Biochemist: The target is a YpoC-like domain-containing protein from Bacillales: MSERHFPLDTVFNQWYSEKDGIAKFFRDRNTQAARAPMKKHIANFFAVLFEINNLQLNNSDEVIEQVDKLKIKPINSKERLSFLIESPTHYHSFIQLSEMFEELEKQYRKLLAIEQNKTRITDQ

The starting nanobody, numbered sequentially along its chain, is: QVQLQESGGGLVQPGGSLRLSCAASGTTFAFTFMGWYRQAPGKERELVASIASGGYSAYAESVEGRFTISRDNVKNTLYLQMNSLKPEDTAMYYCRDLLSSSWGQGTQVTVSS

Predicted complex (target, then binder):
Amino acid sequence: MSERHFPLDTVFNQWYSEKDGIAKFFRDRNTQAARAPMKKHIANFFAVLFEINNLQLNNSDEVIEQVDKLKIKPINSKERLSFLIESPTHYHSFIQLSEMFEELEKQYRKLLAIEQNKTRITDQ
Amino acid sequence: QVQLQESGGGLVQPGGSLRLSCAASGTTFAFTFMGWYRQAPGKERELVASIASGGYSAYAESVEGRFTISRDNVKNTLYLQMNSLKPEDTAMYYCRDLLSSSWGQGTQVTVSS
């Protein structure tokens, strides 16, 4: 079986390539133009968050309530994500989303390094 | 307000296949984080697959390798291809925008041995 990592790098790379454009929408007070890309990246963040934690939700009505139980997540993720969902076009939401992507990526990169040390890819 | 309507459920033998569809109304479907949930009698709903706006998808361990989630952002439609169905897959299946409170009415999948 070939080694396949998730294309999670694509989610992080899309955020980093697009975030300056979103920042410009907020600097120009064009919050309507920020709405679509903010919602896109909020959804992408949740997708990566669930994938890194192996999608262990047993209660569909509590997606946001399950965030505190995730092992790999930014600090205070439940409160920060709740605000993003409620107010995706607020400048504070852009700041929080940017910080959360950086925090999650750092944790994810550490996880990859640990797993690569434990996993022998060549033969065995 | 987004309206979701599932279809494609039915009765199928073990090992069979079904393809579920979820029609979404609204102009923002392309930017959603969508998922399929299922609920067996007497149990809580569980998320079985999710897909982000760019196509990135994830699966519950119990369905990985058998189910495939996909989306068509032109037709505003979410799909779940279910292969190698088992009796334990019997449930009402719902689509949902994972970041909202909107649910469809569900479509019944019954896998009868």

Structural biologist: The structures are all modelled, so every effect on binding is a prediction rather than a measurement.

Biochemist: What does S57N do in the binder's CDR2?

Structural biologist: Predicted binding is essentially unchanged. The serine has no consistent partner, and the asparagine only grazes target R4 and F6. The backbone of binder G54 gains a hydrogen bond to target N44, with no evident benefit. The starting design remains our reference.

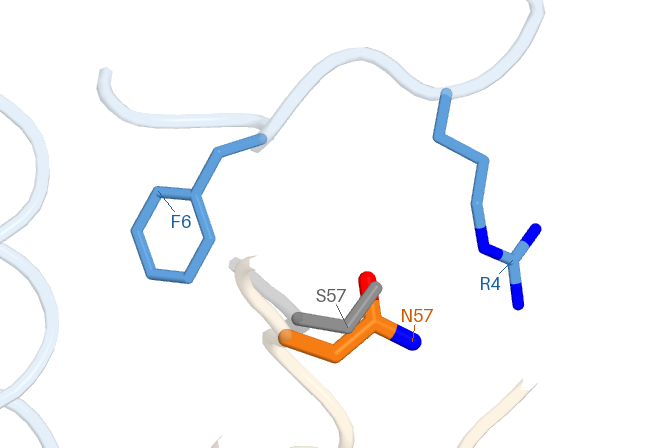
S57N is shown near target R4 and F6, with the old side chain in gray, the new one in orange and target residues in blue. Throughout, dashed lines are the polar contacts of just the one model drawn; the description keeps to bonds found in a majority of the models.

Biochemist: And Y59W, further along CDR2?

Structural biologist: This mutant also matches the reference in silico, so it is set aside. The tyrosine brushes target L55, while the tryptophan brushes target E3 and R4. Neither ring packs firmly, which may be why size makes little difference.

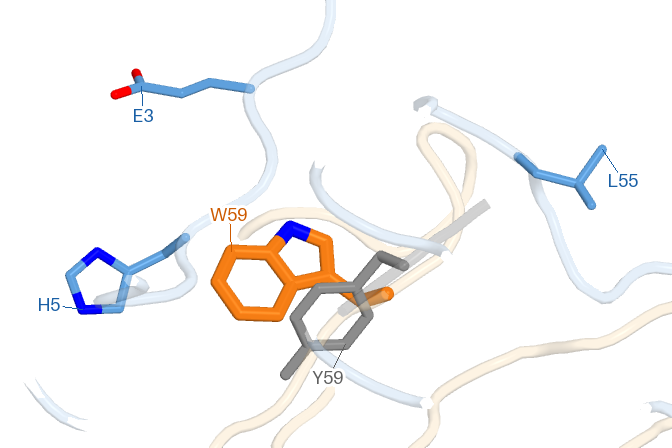
Y59W is shown with target E3, H5 and L55.

Biochemist: How does T28D/A58K fare?

Structural biologist: It is predicted to strengthen binding and becomes the reference. In CDR1, T28 has no stable contact, whereas D28 forms a salt bridge with target R35. In CDR2, A58 scarcely reaches target E51 and L55, but the longer, positive lysine lies against E51 and pairs with its charge. Binder Y56 meanwhile trades packing on target E51 for packing on V11 and a hydrogen bond to Q14. Charge complementarity probably helps, though neither change can be credited alone.

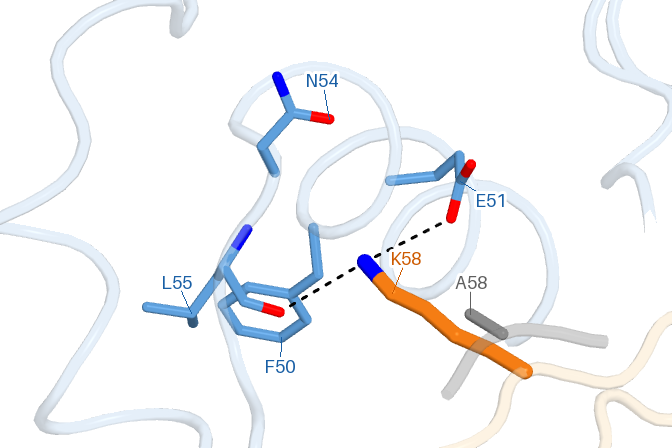
A58K is shown with target F50, E51, N54 and L55.

Biochemist: What about S53Y/S101T?

Structural biologist: The modelled interface is about as good as before, and the reference stands. In CDR2, tyrosine packs against target K40, where serine only skims K40 and N44. In CDR3, either residue at 101 rests on target E62. Binder Y56 loses its hydrogen bond to target Q14, perhaps offsetting the added packing.

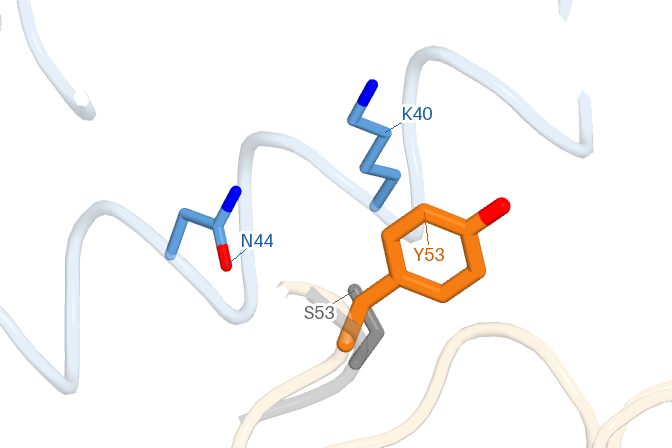
S53Y appears beside target K40 and N44.

Biochemist: What happens with F33E/S53F?

Structural biologist: That pair is predicted to weaken binding greatly and is not kept. In the reference, F33 of CDR1 sits on a hydrophobic patch of target F46, A47 and F50, while S53 lightly touches target K40 and N44. The mutant cannot be placed reliably, so its contacts are unknown. Putting a charge against that patch is a plausible cost, but S53F may contribute.

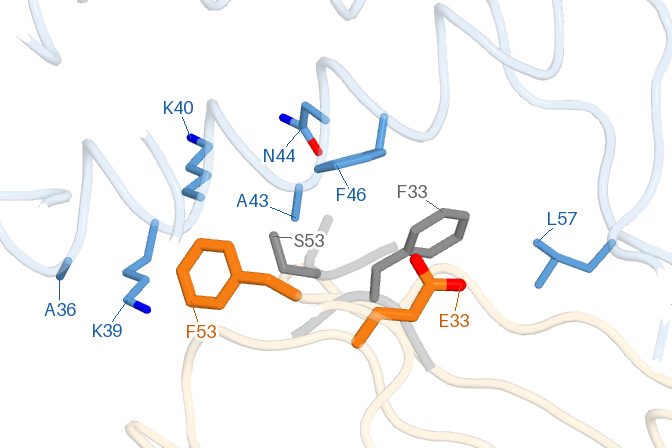
F33E/S53F is shown with target A36, K39, K40, A43, N44, F46 and L57.

Biochemist: And F31V/G55V?

Structural biologist: It outperforms the reference in silico, and both changes carry forward. In CDR1, F31 packs against target A36, K39 and K40, yet neither V31 nor CDR2's V55 finds a steady partner, and G55 has none to lose. Binder Y56 moves onto target A47, giving up P7, V11 and its hydrogen bond to Q14. These contacts do not readily explain the gain.

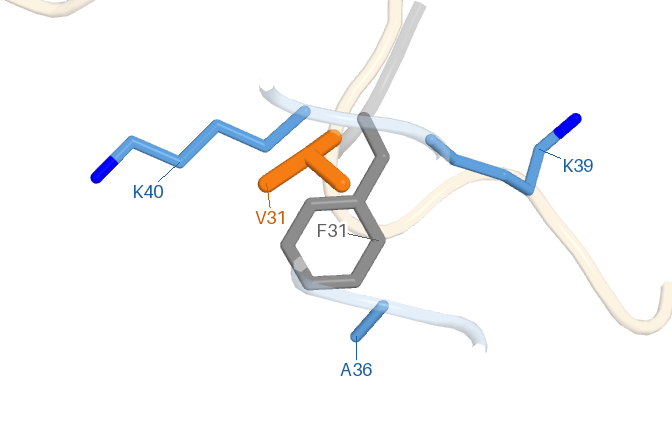
F31V is shown with target A36, K39 and K40.

Biochemist: How about T32V/F33I, both in CDR1?

Structural biologist: The modelled interface deteriorates sharply, so the reference stays. Binder T32 only grazes target A43, but F33 lies across A43, F46, A47 and F50. No dependable bound arrangement emerges for the mutant. Isoleucine is hydrophobic too, so the patch may need the reach and flat face of a ring, although T32V could share the blame.

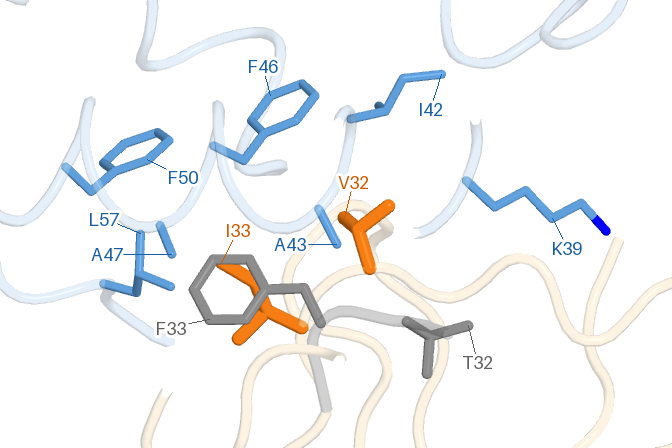
T32V/F33I is shown with target K39, I42, A43, F46, A47, F50 and L57.

Biochemist: And T32F/F33R at the same positions?

Structural biologist: This mutant underperforms badly in silico and is dropped. Its position on the target is again uncertain. Arginine puts a flexible, charged group where F33 covers the hydrophobic patch, and phenylalanine adds bulk where T32 just reaches target A43. Losing F33 is common to all these collapses, which implicates it without isolating it.

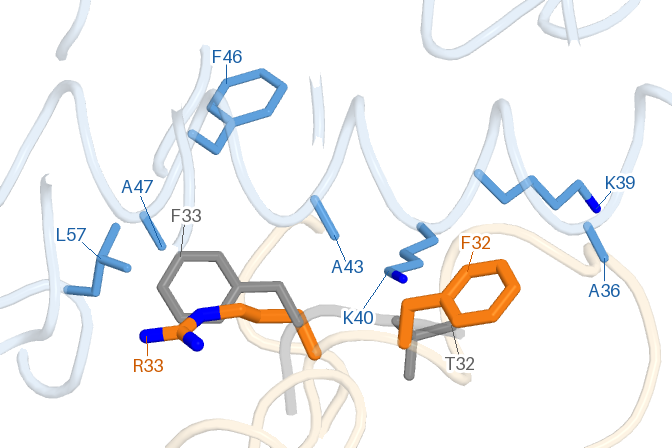
T32F/F33R is shown with target A36, K39, K40, A43, F46, A47 and L57.

Biochemist: What does R96N do in CDR3?

Structural biologist: It is predicted to diminish binding, so arginine is retained. R96 makes glancing contact with the target loop at N59, D61 and E62. The shorter, neutral asparagine holds no contact, and the binder shifts on the target. A long, positive side chain near that acidic loop may help set the orientation.

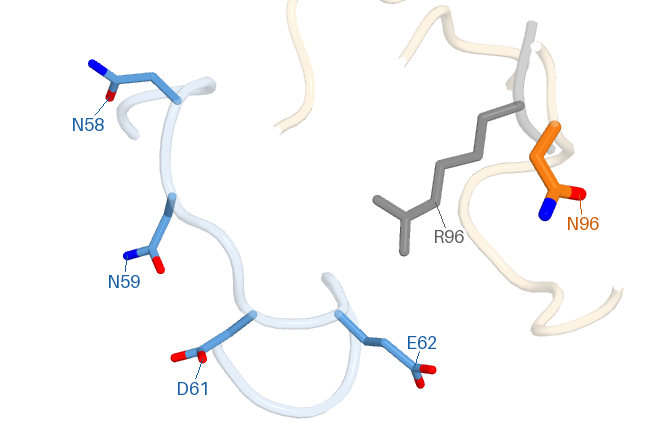
R96N is shown with target N58, N59, D61 and E62.

Biochemist: What about the combination D28G/R96N?

Structural biologist: It is predicted to weaken binding severely, and the reference holds. Besides removing the arginine, it takes away D28, which bridges to target R35 and packs on K39. The mutant has no trustworthy placement. Since it fares worse than R96N alone, D28G seems to add damage, perhaps through lost charge or a looser CDR1.

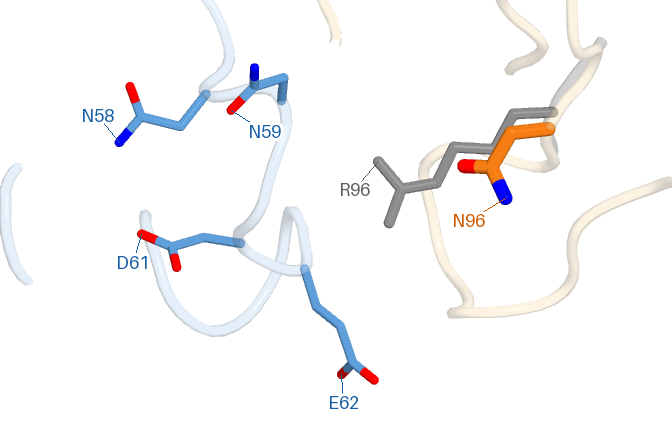
The R96N change of this pair is shown with target N58, N59, D61 and E62.

Biochemist: How does V55Y do in CDR2?

Structural biologist: It comes out level with the reference in silico, so valine stays. Unlike the unengaged valine, tyrosine packs on target T10 and Q14 and hydrogen-bonds to Q14. Binder D28, however, stops packing on target K39. The new contacts bring no net predicted benefit.

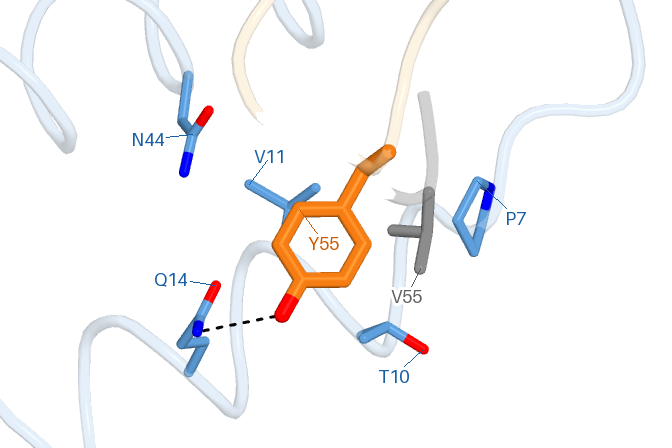
V55Y is shown with target P7, T10, V11, Q14 and N44.

Biochemist: And T32A/L98I?

Structural biologist: The modelled interface improves, making this the reference. In CDR1, alanine gives up the threonine's faint contact with target A43. In CDR3, isoleucine skims target L57 and V63 just as leucine does. The contacts offer no clear reason, and the two changes cannot be separated.

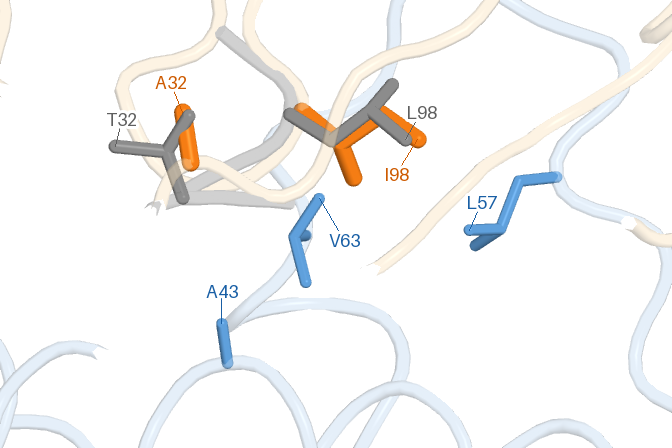
T32A/L98I is shown with target A43, L57 and V63.

Biochemist: What comes of D28S/V31I in CDR1?

Structural biologist: It underperforms in silico and is not adopted. In the current reference, D28 forms salt bridges with target R35 and K39 and packs on K39, while V31 now rests against target K39 and K40. Serine keeps none of the aspartate's contacts, and isoleucine merely brushes target K39 and A43. Lost charge pairing, poorer packing or both could be responsible.

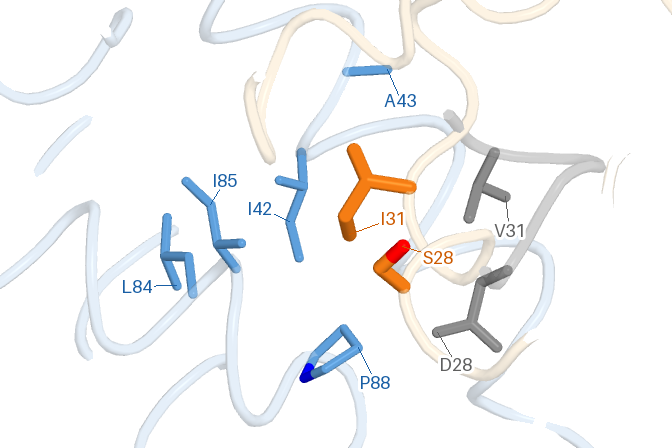
D28S/V31I is shown with target I42, A43, L84, I85 and P88, with the old binder laid onto the new pose.

Biochemist: And D28I/S53G?

Structural biologist: Together they are predicted to diminish binding, leaving the reference in place. Isoleucine cannot pair with target R35 and K39 as aspartate does, and it finds no other partner. In CDR2, the backbone hydrogen bond from S53 to target N44 fades to a light touch, possibly because glycine is more flexible. Either loss might matter.

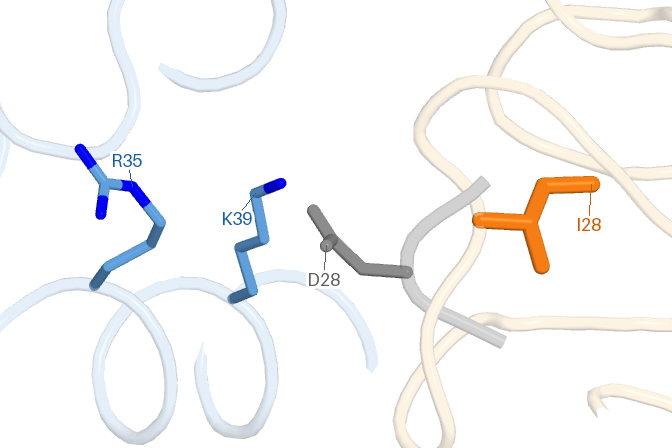
D28I appears beside target R35 and K39.

Biochemist: What does F29I do in CDR1?

Structural biologist: It is predicted to boost binding and becomes the reference. Neither side chain steadily contacts the target, so the effect is probably indirect, through the way the loop settles. Binder V31 gains packing on target A36, F33 on target A43, and V55 on target T10. Binder D28 loses its salt bridges to target R35 and K39 and its packing on K39, so those appear dispensable in this arrangement.

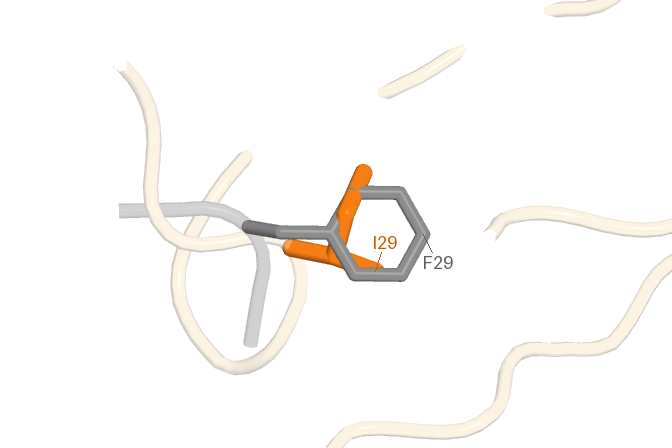
F29I is shown with no target residue close enough to be drawn.

Biochemist: How does S53H fare in CDR2?

Structural biologist: The modelled interface deteriorates, so serine is kept. Histidine preserves the packing on target K40 and the backbone hydrogen bond to N44, but lacks the serine's side-chain bond to N44. Binder V55 slides from target T10 to V11, while binder V31 and Y56 come off target A36 and A47, respectively. The small hydroxyl seems to fit this arrangement better, although tyrosine is tolerated alongside S101T in an earlier reference.

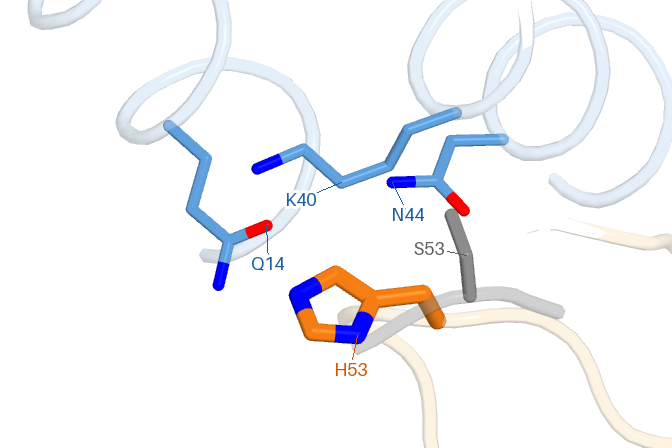
S53H is shown with target Q14, K40 and N44.

Biochemist: Which design is best overall?

Structural biologist: The one carrying T28D/F29I/F31V/T32A/G55V/A58K/L98I. It far outperforms the start in silico, and its interface is predicted with confidence. Its sequence is: QVQLQESGGGLVQPGGSLRLSCAASGTDIAVAFMGWYRQAPGKERELVASIASGVYSKYAESVEGRFTISRDNVKNTLYLQMNSLKPEDTAMYYCRDILSSSWGQGTQVTVSS

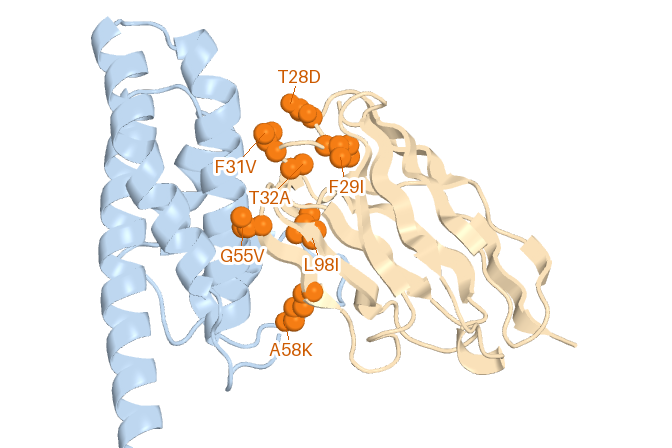
The whole final complex is shown with the target in pale blue, the binder in pale orange and the side chains that differ from the start as orange spheres.

Biochemist: So what does this target want from a binder?

Structural biologist: The predictions favor a hydrophobic center with matched polar groups around it. Phenylalanine at binder position 33 covers target A43, F46, A47, F50 and L57, with binder L99 also on F46. Aliphatic side chains lie around it: V31 on target A36, K39 and K40, V55 on target T10, and I98 on target V63.

Along the helical surface, a small hydroxyl at binder 53 suits target N44, while binder K58 and Y56 engage target E51 through a salt bridge and a hydrogen bond. At the target's loop, arginine is favored at binder 96, where it hydrogen-bonds to the backbone of D61, and binder S101 rests on E62. The framework contributes too, with Y37 and L47 holding target L57 and N58, and W103 against target S60.

The predictions argue against replacing F33, though it is only ever changed in pairs, and against asparagine at 96 or histidine at 53. Mutants that replace D28 also underperform, always with a second change, yet its salt bridges are absent from the best design. Larger aromatics at 53, 55 or 59 bring no predicted gain, whereas the favored design has smaller side chains at 29, 31 and 32, which may help CDR1 settle around F33.